# Shaping a nanobody against an Mrr-like N-terminal domain

A methionine on one of the target's helices offers a binder a flexible, nonpolar side chain to pack against, with charged residues close by. The target is a bacterial protein, Restriction system protein Mrr-like N-terminal domain-containing protein, and the binder is a nanobody.

Target sequence: MTIPDYQTLMLPVLAIAAEGETRVPLVADKIANMVGLTEEEREQMLPSGKQRLLHNRIHWAKFYMTKAGLIKSPKRGLFIATDAGRTLLAKQPTSIDVELLKSYPTFVEFYGAASSGALSIETP

Starting nanobody: EVQLVESGGGVVQPGGSLRLSCAASGFILGISYMYWYRQAAGIERELIASIFPPGLIRYVDSVKGRFTISRDNSENTMYLQMNSLRAEDTGLYYCAKDTGRASYRLILRDEGLYWGQGTLVTVSS

Backbone model:
Amino acid sequence: MTIPDYQTLMLPVLAIAAEGETRVPLVADKIANMVGLTEEEREQMLPSGKQRLLHNRIHWAKFYMTKAGLIKSPKRGLFIATDAGRTLLAKQPTSIDVELLKSYPTFVEFYGAASSGALSIETP
Amino acid sequence: EVQLVESGGGVVQPGGSLRLSCAASGFILGISYMYWYRQAAGIERELIASIFPPGLIRYVDSVKGRFTISRDNSENTMYLQMNSLRAEDTGLYYCAKDTGRASYRLILRDEGLYWGQGTLVTVSS
């Protein structure tokens, strides 16, 4: 089994955040159990050695959905689905990816600036 | 209010089949983290099958290939089709919904889940 990429993680992350306030470590634990990751896969690190790969990908999924207005962060380290995020989930989508996020104006504005090089950000 | 009602349990001979249902209310099942557990007498509850958004399914090895989890989002109902039943499959079967609030790895107990009352499956000749 392999760790899902950040786009694959968007829907599962949003679904957890719709239940109430959550944190990346808690989401990572649930997703690792959901996918059936081995201990080796759970502990797999970025090349830098400073963050687990799964946690990093969840942070990117959360970040992109925040830019689309689907998630908000009421306090540092906490996040929760917005009304827009709950509305998306109520449609029971089969997936969430960057193409879907482009239907949100705030995401298009962010993503257009990033794509043109107006913003220097690391993308996953 | 979250409610889960299991049904479909009964007595069946080895090699037989049963289909369990979990009728849900108070939440949208199709976007929830949902589970089937079972419990034999004198043993802790055992996770046997899971279904998650967008439809990712996981089974424990002891039931893989024999049991099939599914859902009907229009009826807000989850199912467990159990085939090739064995005596060791006897037990009380529960559906469960994740609350989203508790760490699964840190709490391998009943905490962090909403439970139904269970439905009894007996496999005997």

Nothing here is measured: the structures are predicted, and each effect reflects a computed assessment of the interface. Numbering runs sequentially along each chain and follows no antibody scheme. Every candidate carries a mutation in the nanobody and is compared with the current lead, initially the starting design.

## 1. p.Ile31Phe

Ile31 in CDR1 rests against target Leu89 and Gln92. With phenylalanine here, the candidate ranks worse. It has no reliable modelled pose, so crowding by the larger, rigid ring is only a guess.

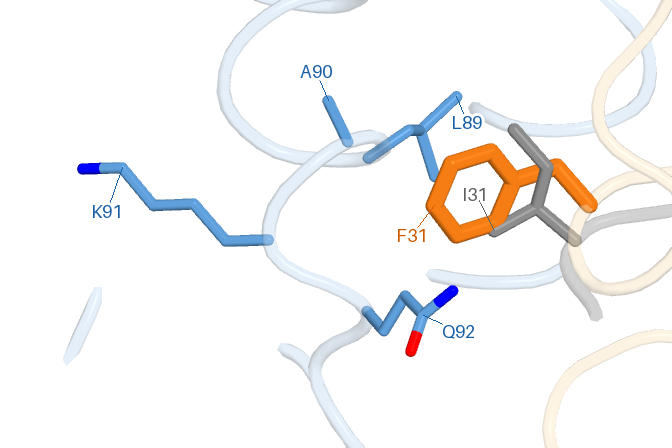
The p.Ile31Phe site, with the old side chain in gray, the new one in orange, and target Leu89, Ala90, Lys91 and Gln92 in blue. Each close-up shows one of several predicted models, with close polar atoms joined by dashes; the text follows the consensus of the predictions, so the two can differ.

## 2. p.Ile28Trp

Ile28, also in CDR1, lies against target Ala90 and Gln92. Tryptophan is predicted to impair binding. Its placement is uncertain, but the bulky indole may not fit where a compact aliphatic group does.

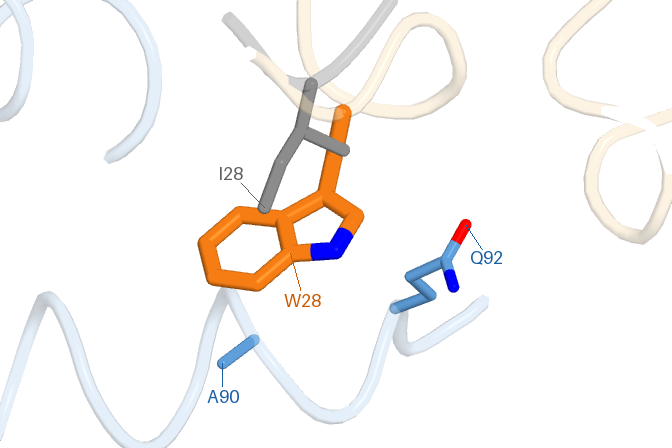
The p.Ile28Trp mutation beside target Ala90 and Gln92.

## 3. p.Gly100Asn

Gly100 in CDR3 only grazes target Ile16, Glu19, Leu26 and Lys30. The asparagine candidate ranks about the same, so glycine stays.

Asn100 meets target Glu19 and Gly20 and hydrogen-bonds to the backbone of Gly20 and Glu21. Binder Thr99 gains a backbone hydrogen bond to target Lys30, while binder Tyr33 loses its packing against target Met34. The gains and the loss may cancel.

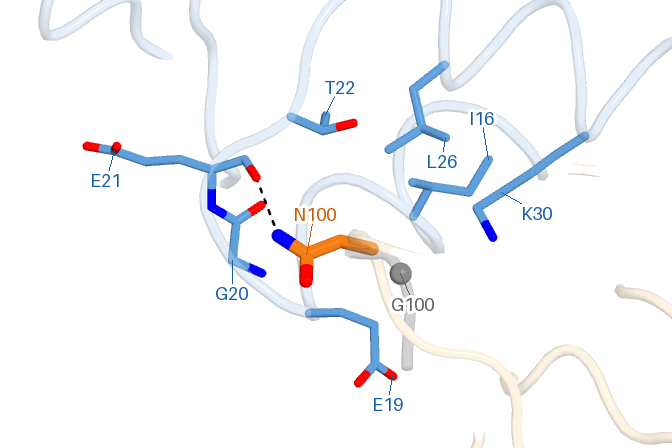
The p.Gly100Asn mutation with target residues including Glu19, Gly20, Glu21 and Lys30.

## 4. p.Tyr104His

Tyr104 in CDR3 makes a backbone hydrogen bond to target Asp29 and leans on target Asn33. Histidine leaves predicted affinity essentially unchanged and is not kept. It preserves these contacts and adds a hydrogen bond to Asn33, which perhaps merely replaces a bond to water.

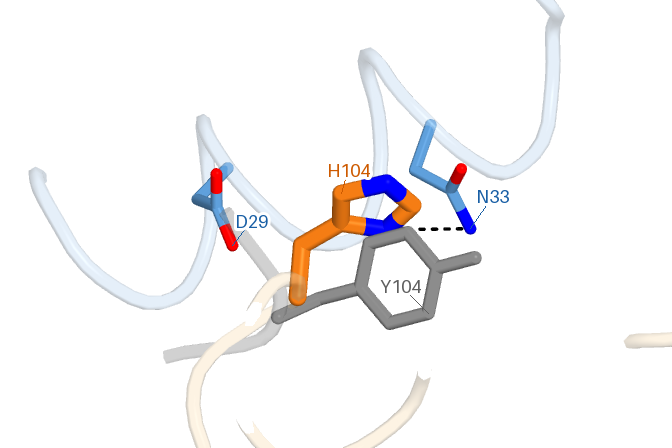
Target Asp29 and Asn33 alongside p.Tyr104His.

## 5. p.Pro53Ala

Pro53 in CDR2 lightly brushes target Leu11, Pro12 and Ala15. Predicted binding is weaker with alanine. No dependable pose emerges, though proline's ring may help by shaping the loop and presenting a nonpolar surface to this helix.

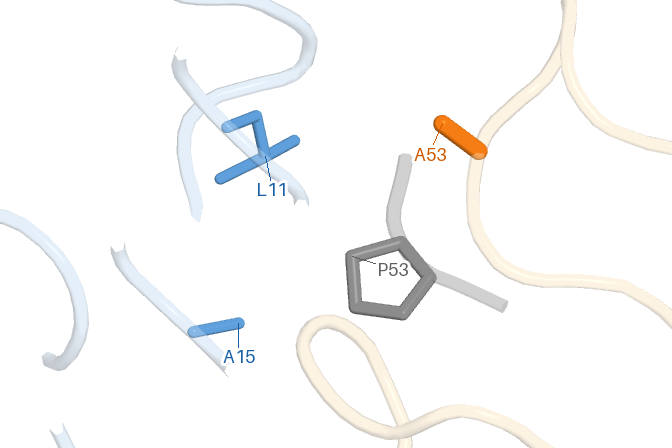
The p.Pro53Ala mutation near target Leu11 and Ala15.

## 6. p.Ile31Val

Valine shortens Ile31, which contacts target Leu89 and Gln92, by one carbon. This candidate ranks better and becomes the current lead.

Val31 still sits against Leu89 but no longer against Gln92. That loss does not itself explain the gain. Together with the phenylalanine result, it suggests that a small branched side chain fits this spot more comfortably.

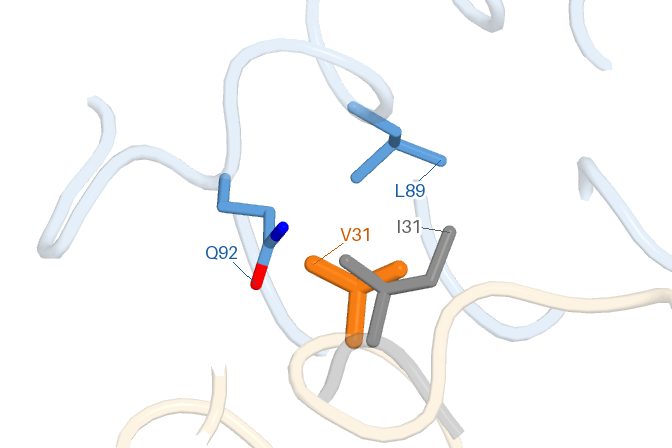
The p.Ile31Val mutation beside target Leu89 and Gln92.

## 7. p.Tyr104Ile

Isoleucine removes the aromatic ring of Tyr104, which engages target Asp29 and Asn33. Predicted binding is comparable, and the current lead stands. Ile104 keeps the backbone hydrogen bond to Asp29 and packs against both residues, so a ring appears unnecessary.

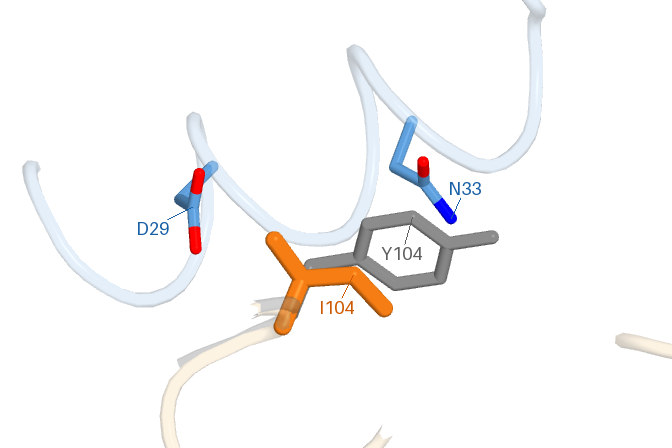
The p.Tyr104Ile mutation with target Asp29 and Asn33.

## 8. p.Pro54Gly

Pro54 in CDR2 makes only glancing contact with target Leu11 and Thr94. Predicted affinity is far higher with glycine, which joins Val31 in the current lead.

Gly54 touches the same residues just as faintly, so its contacts do not explain the effect. Proline restricts the backbone, whereas glycine allows many conformations, and that freedom may let the neighbouring loop residues settle against the target.

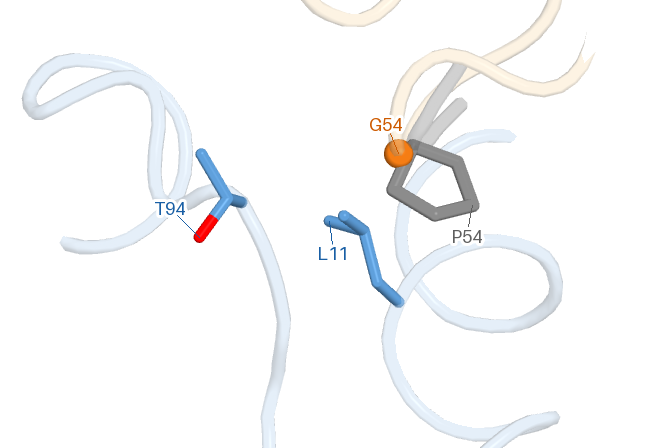
Target Leu11 and Thr94 near p.Pro54Gly.

## 9. p.Arg58Asp

In the current lead, Arg58 of CDR2 hydrogen-bonds to the backbone of target Asn33. Aspartate is predicted to destabilize the complex greatly. The candidate cannot be placed with confidence, but a short, negative side chain probably lacks both the reach and the hydrogen-bond donors to stand in for arginine.

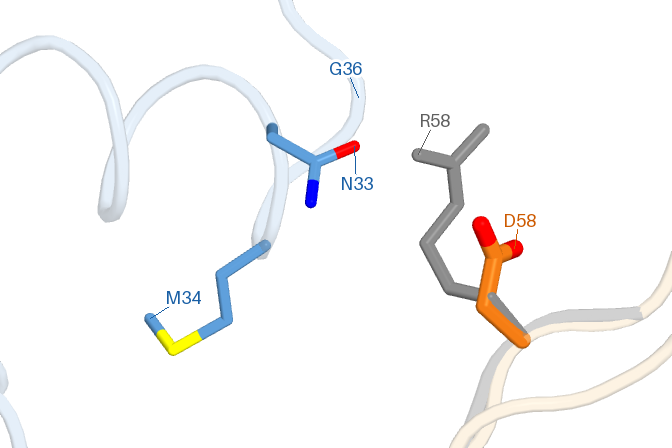
The p.Arg58Asp variant laid onto the earlier design's pose, with target Asn33, Met34 and Gly36.

## 10. p.Tyr104Asn

Asparagine puts a small amide in place of Tyr104, next to target Asp29 and Asn33. The candidate ranks worse.

Asn104 loses the backbone hydrogen bond and the packing, and only skims target Lys30, although binder Tyr33 gains contact with target Pro12. Position 104 may need enough side-chain bulk to hold its backbone in place.

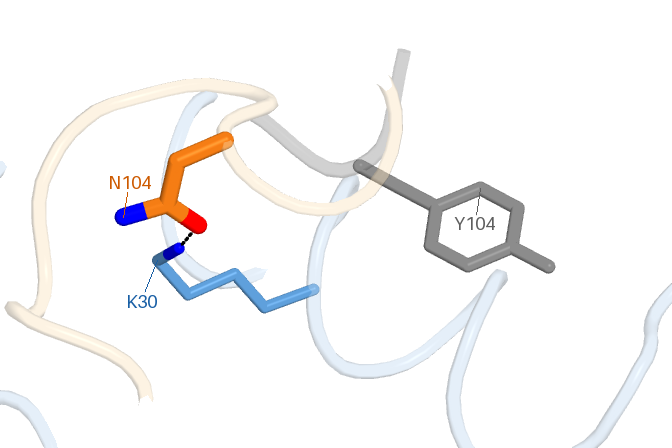
The p.Tyr104Asn mutation near target Lys30, with the old binder laid onto the new pose.

## 11. p.Gly100Leu

Leucine adds a large nonpolar group at Gly100, which sits just within reach of target Ile16, Glu19, Leu26 and Lys30. Predicted binding is far weaker.

Leu100 presses against Ile16, Glu19 and Lys30, and binder Ser50 gains contact with target Met34. Added contact need not help: leucine may disturb the salt bridges made by Glu19 and Lys30 without offering asparagine's compensating hydrogen bonds.

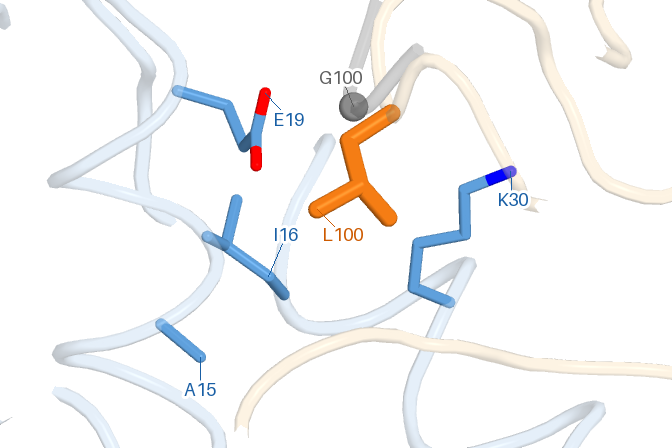
The p.Gly100Leu mutation among target Ala15, Ile16, Glu19 and Lys30.

## 12. p.Asp110Gly

Asp110 in CDR3 has no persistent contact with the target. Glycine is predicted to improve binding and is carried forward with Val31 and Gly54. It makes no lasting contact either, so the cause is presumably indirect, perhaps a more pliable loop or the removal of a negative charge.

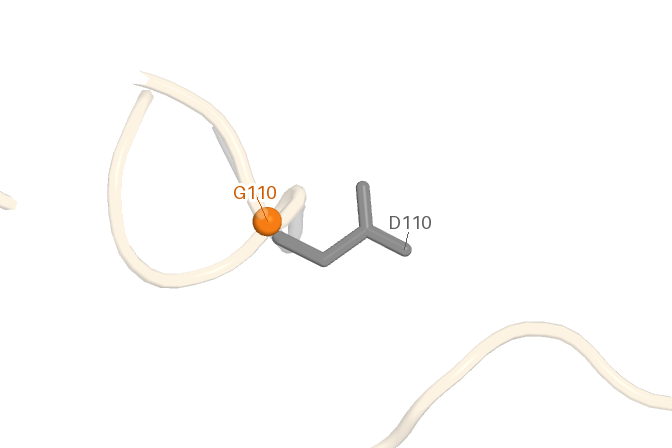
The p.Asp110Gly mutation, with no target residue close enough to be drawn.

## 13. p.Tyr104Trp

Tryptophan enlarges the aromatic group of Tyr104, beside target Asp29 and Asn33. The ranking hardly moves, and tyrosine remains. Like histidine, Trp104 retains the existing contacts and adds a hydrogen bond to Asn33. The position seems to have room for a larger ring but little use for that extra bond.

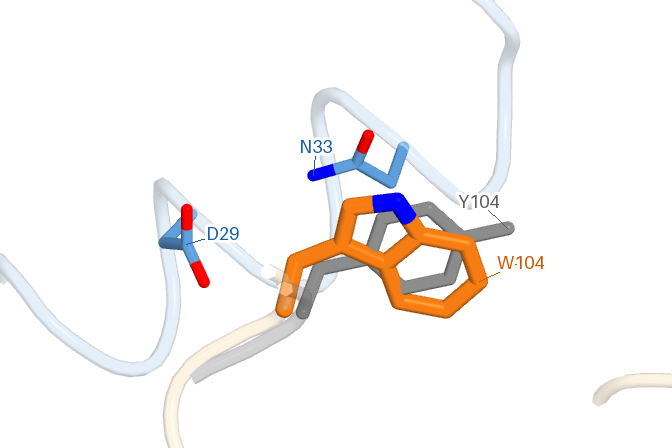
Target Asp29 and Asn33 next to p.Tyr104Trp.

## 14. p.Tyr33Ile

Tyr33 in CDR1 hydrogen-bonds to the backbone of target Pro12 and nestles against Pro12 and Ile16. With isoleucine, predicted affinity is lower. Ile33 keeps only the contact with Ile16, probably because it lacks tyrosine's length and its hydrogen-bonding hydroxyl.

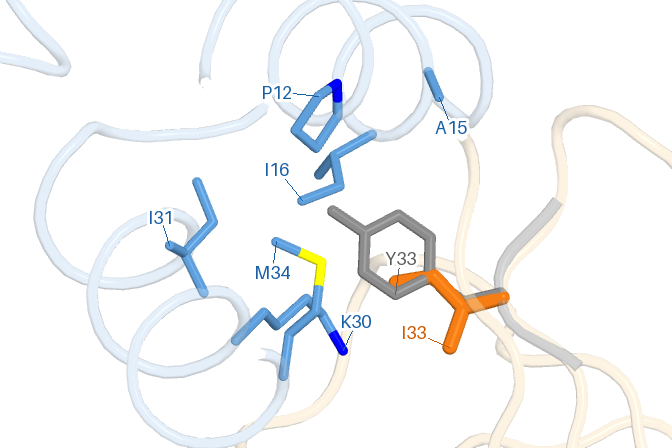
The p.Tyr33Ile mutation with target residues including Pro12, Ile16 and Met34.

## 15. p.Ser103Thr

Ser103 in CDR3 has marginal contact with target Leu26 and Asp29. Threonine makes no appreciable difference to predicted binding and is not adopted. Its contacts are equally faint, suggesting that the added methyl group finds little to engage.

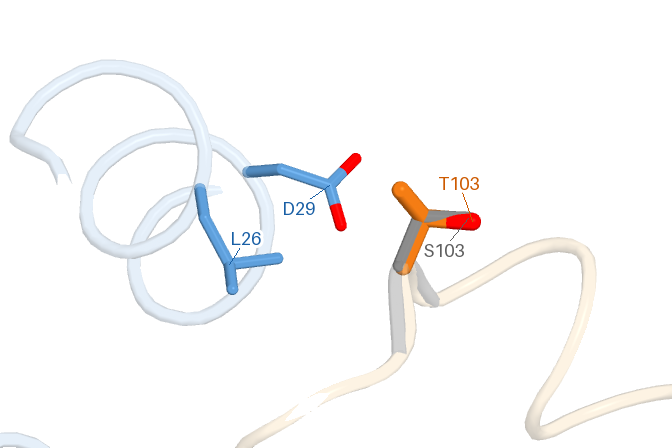
The p.Ser103Thr mutation near target Leu26 and Asp29.

## 16. p.Gly100Ala

Alanine adds just a methyl group to Gly100, at the fringe of target Ile16, Glu19, Leu26 and Lys30. This candidate ranks far worse.

Ala100 packs against Glu19, and binder Thr99 gains a backbone hydrogen bond to Lys30, neither of which obviously explains the drop. The loop may need glycine's small size or backbone freedom. Asparagine, tried in an earlier lead, perhaps offsets that cost with its own hydrogen bonds.

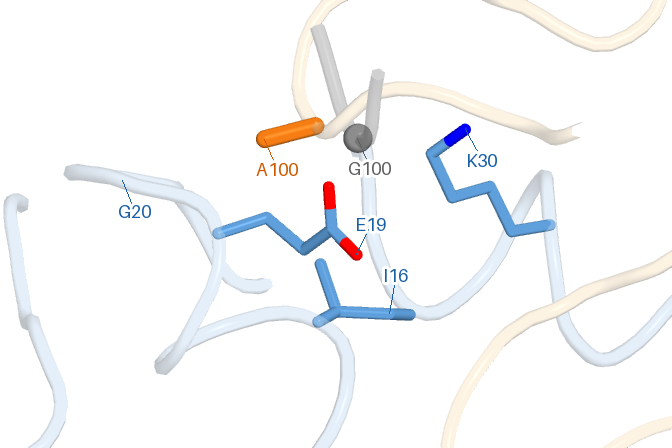
Target Ile16, Glu19, Gly20 and Lys30 around p.Gly100Ala.

## 17. p.Lys97Asn

Lys97 in CDR3 forms a salt bridge with target Glu19. Asparagine is predicted to impair binding severely.

The shorter, neutral Asn97 has no sustained target contact. Binder Leu56 also loses its packing against target Met34, and binder Tyr104 its backbone hydrogen bond to target Asp29. Binder Tyr33, Tyr35 and Pro53 gain contacts with target Lys30, Met34 and Pro12, respectively. Such widespread change suggests that the salt bridge helps position the whole nanobody.

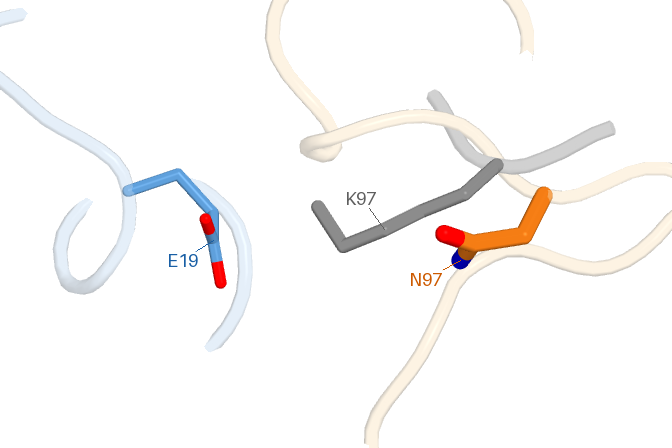
The p.Lys97Asn mutation with target Glu19.

## The final design

The best design overall carries p.Ile31Val, p.Pro54Gly and p.Asp110Gly. It ranks far better than the start, and its interface is predicted with confidence.

Final nanobody: EVQLVESGGGVVQPGGSLRLSCAASGFILGVSYMYWYRQAAGIERELIASIFPGGLIRYVDSVKGRFTISRDNSENTMYLQMNSLRAEDTGLYYCAKDTGRASYRLILRGEGLYWGQGTLVTVSS

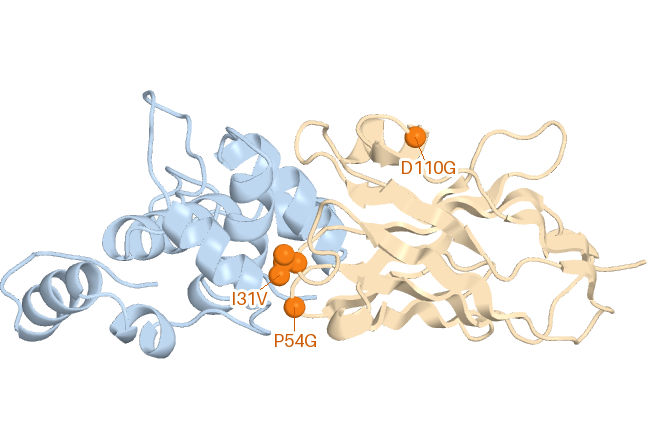
The whole final complex, with the target in pale blue, the binder in pale orange and the side chains that differ from the start as orange spheres.

## What this target wants from a binder

The predictions favor complementary charges beside nonpolar packing. Binder Lys97 pairs with target Glu19, and binder Asp98, which is not varied here, pairs with target Lys30. Long side chains that donate hydrogen bonds are also favored: binder Tyr33 and Arg58 reach the backbone of target Pro12 and Asn33, respectively.

Target Met34 is covered by binder Phe52, Leu56 and Arg58, while binder Pro53 lies against target Leu11 and Ala15. Near target Leu89 and Ala90, compact aliphatic residues are preferred, with isoleucine at binder position 28 and valine at 31.

In the binder's loops, the predictions favor glycine at 54 and 110, and keeping it at 100. Binder Ala102 and Tyr104 make backbone hydrogen bonds to target Lys30 and Asp29, and position 104 accepts tyrosine, histidine, isoleucine or tryptophan about equally.

The binder changes they disfavor are large aromatics at 28 and 31, alanine at 53, nonpolar side chains at 100, asparagine at 104, and replacements that remove the polar contacts of Tyr33, Arg58 or Lys97.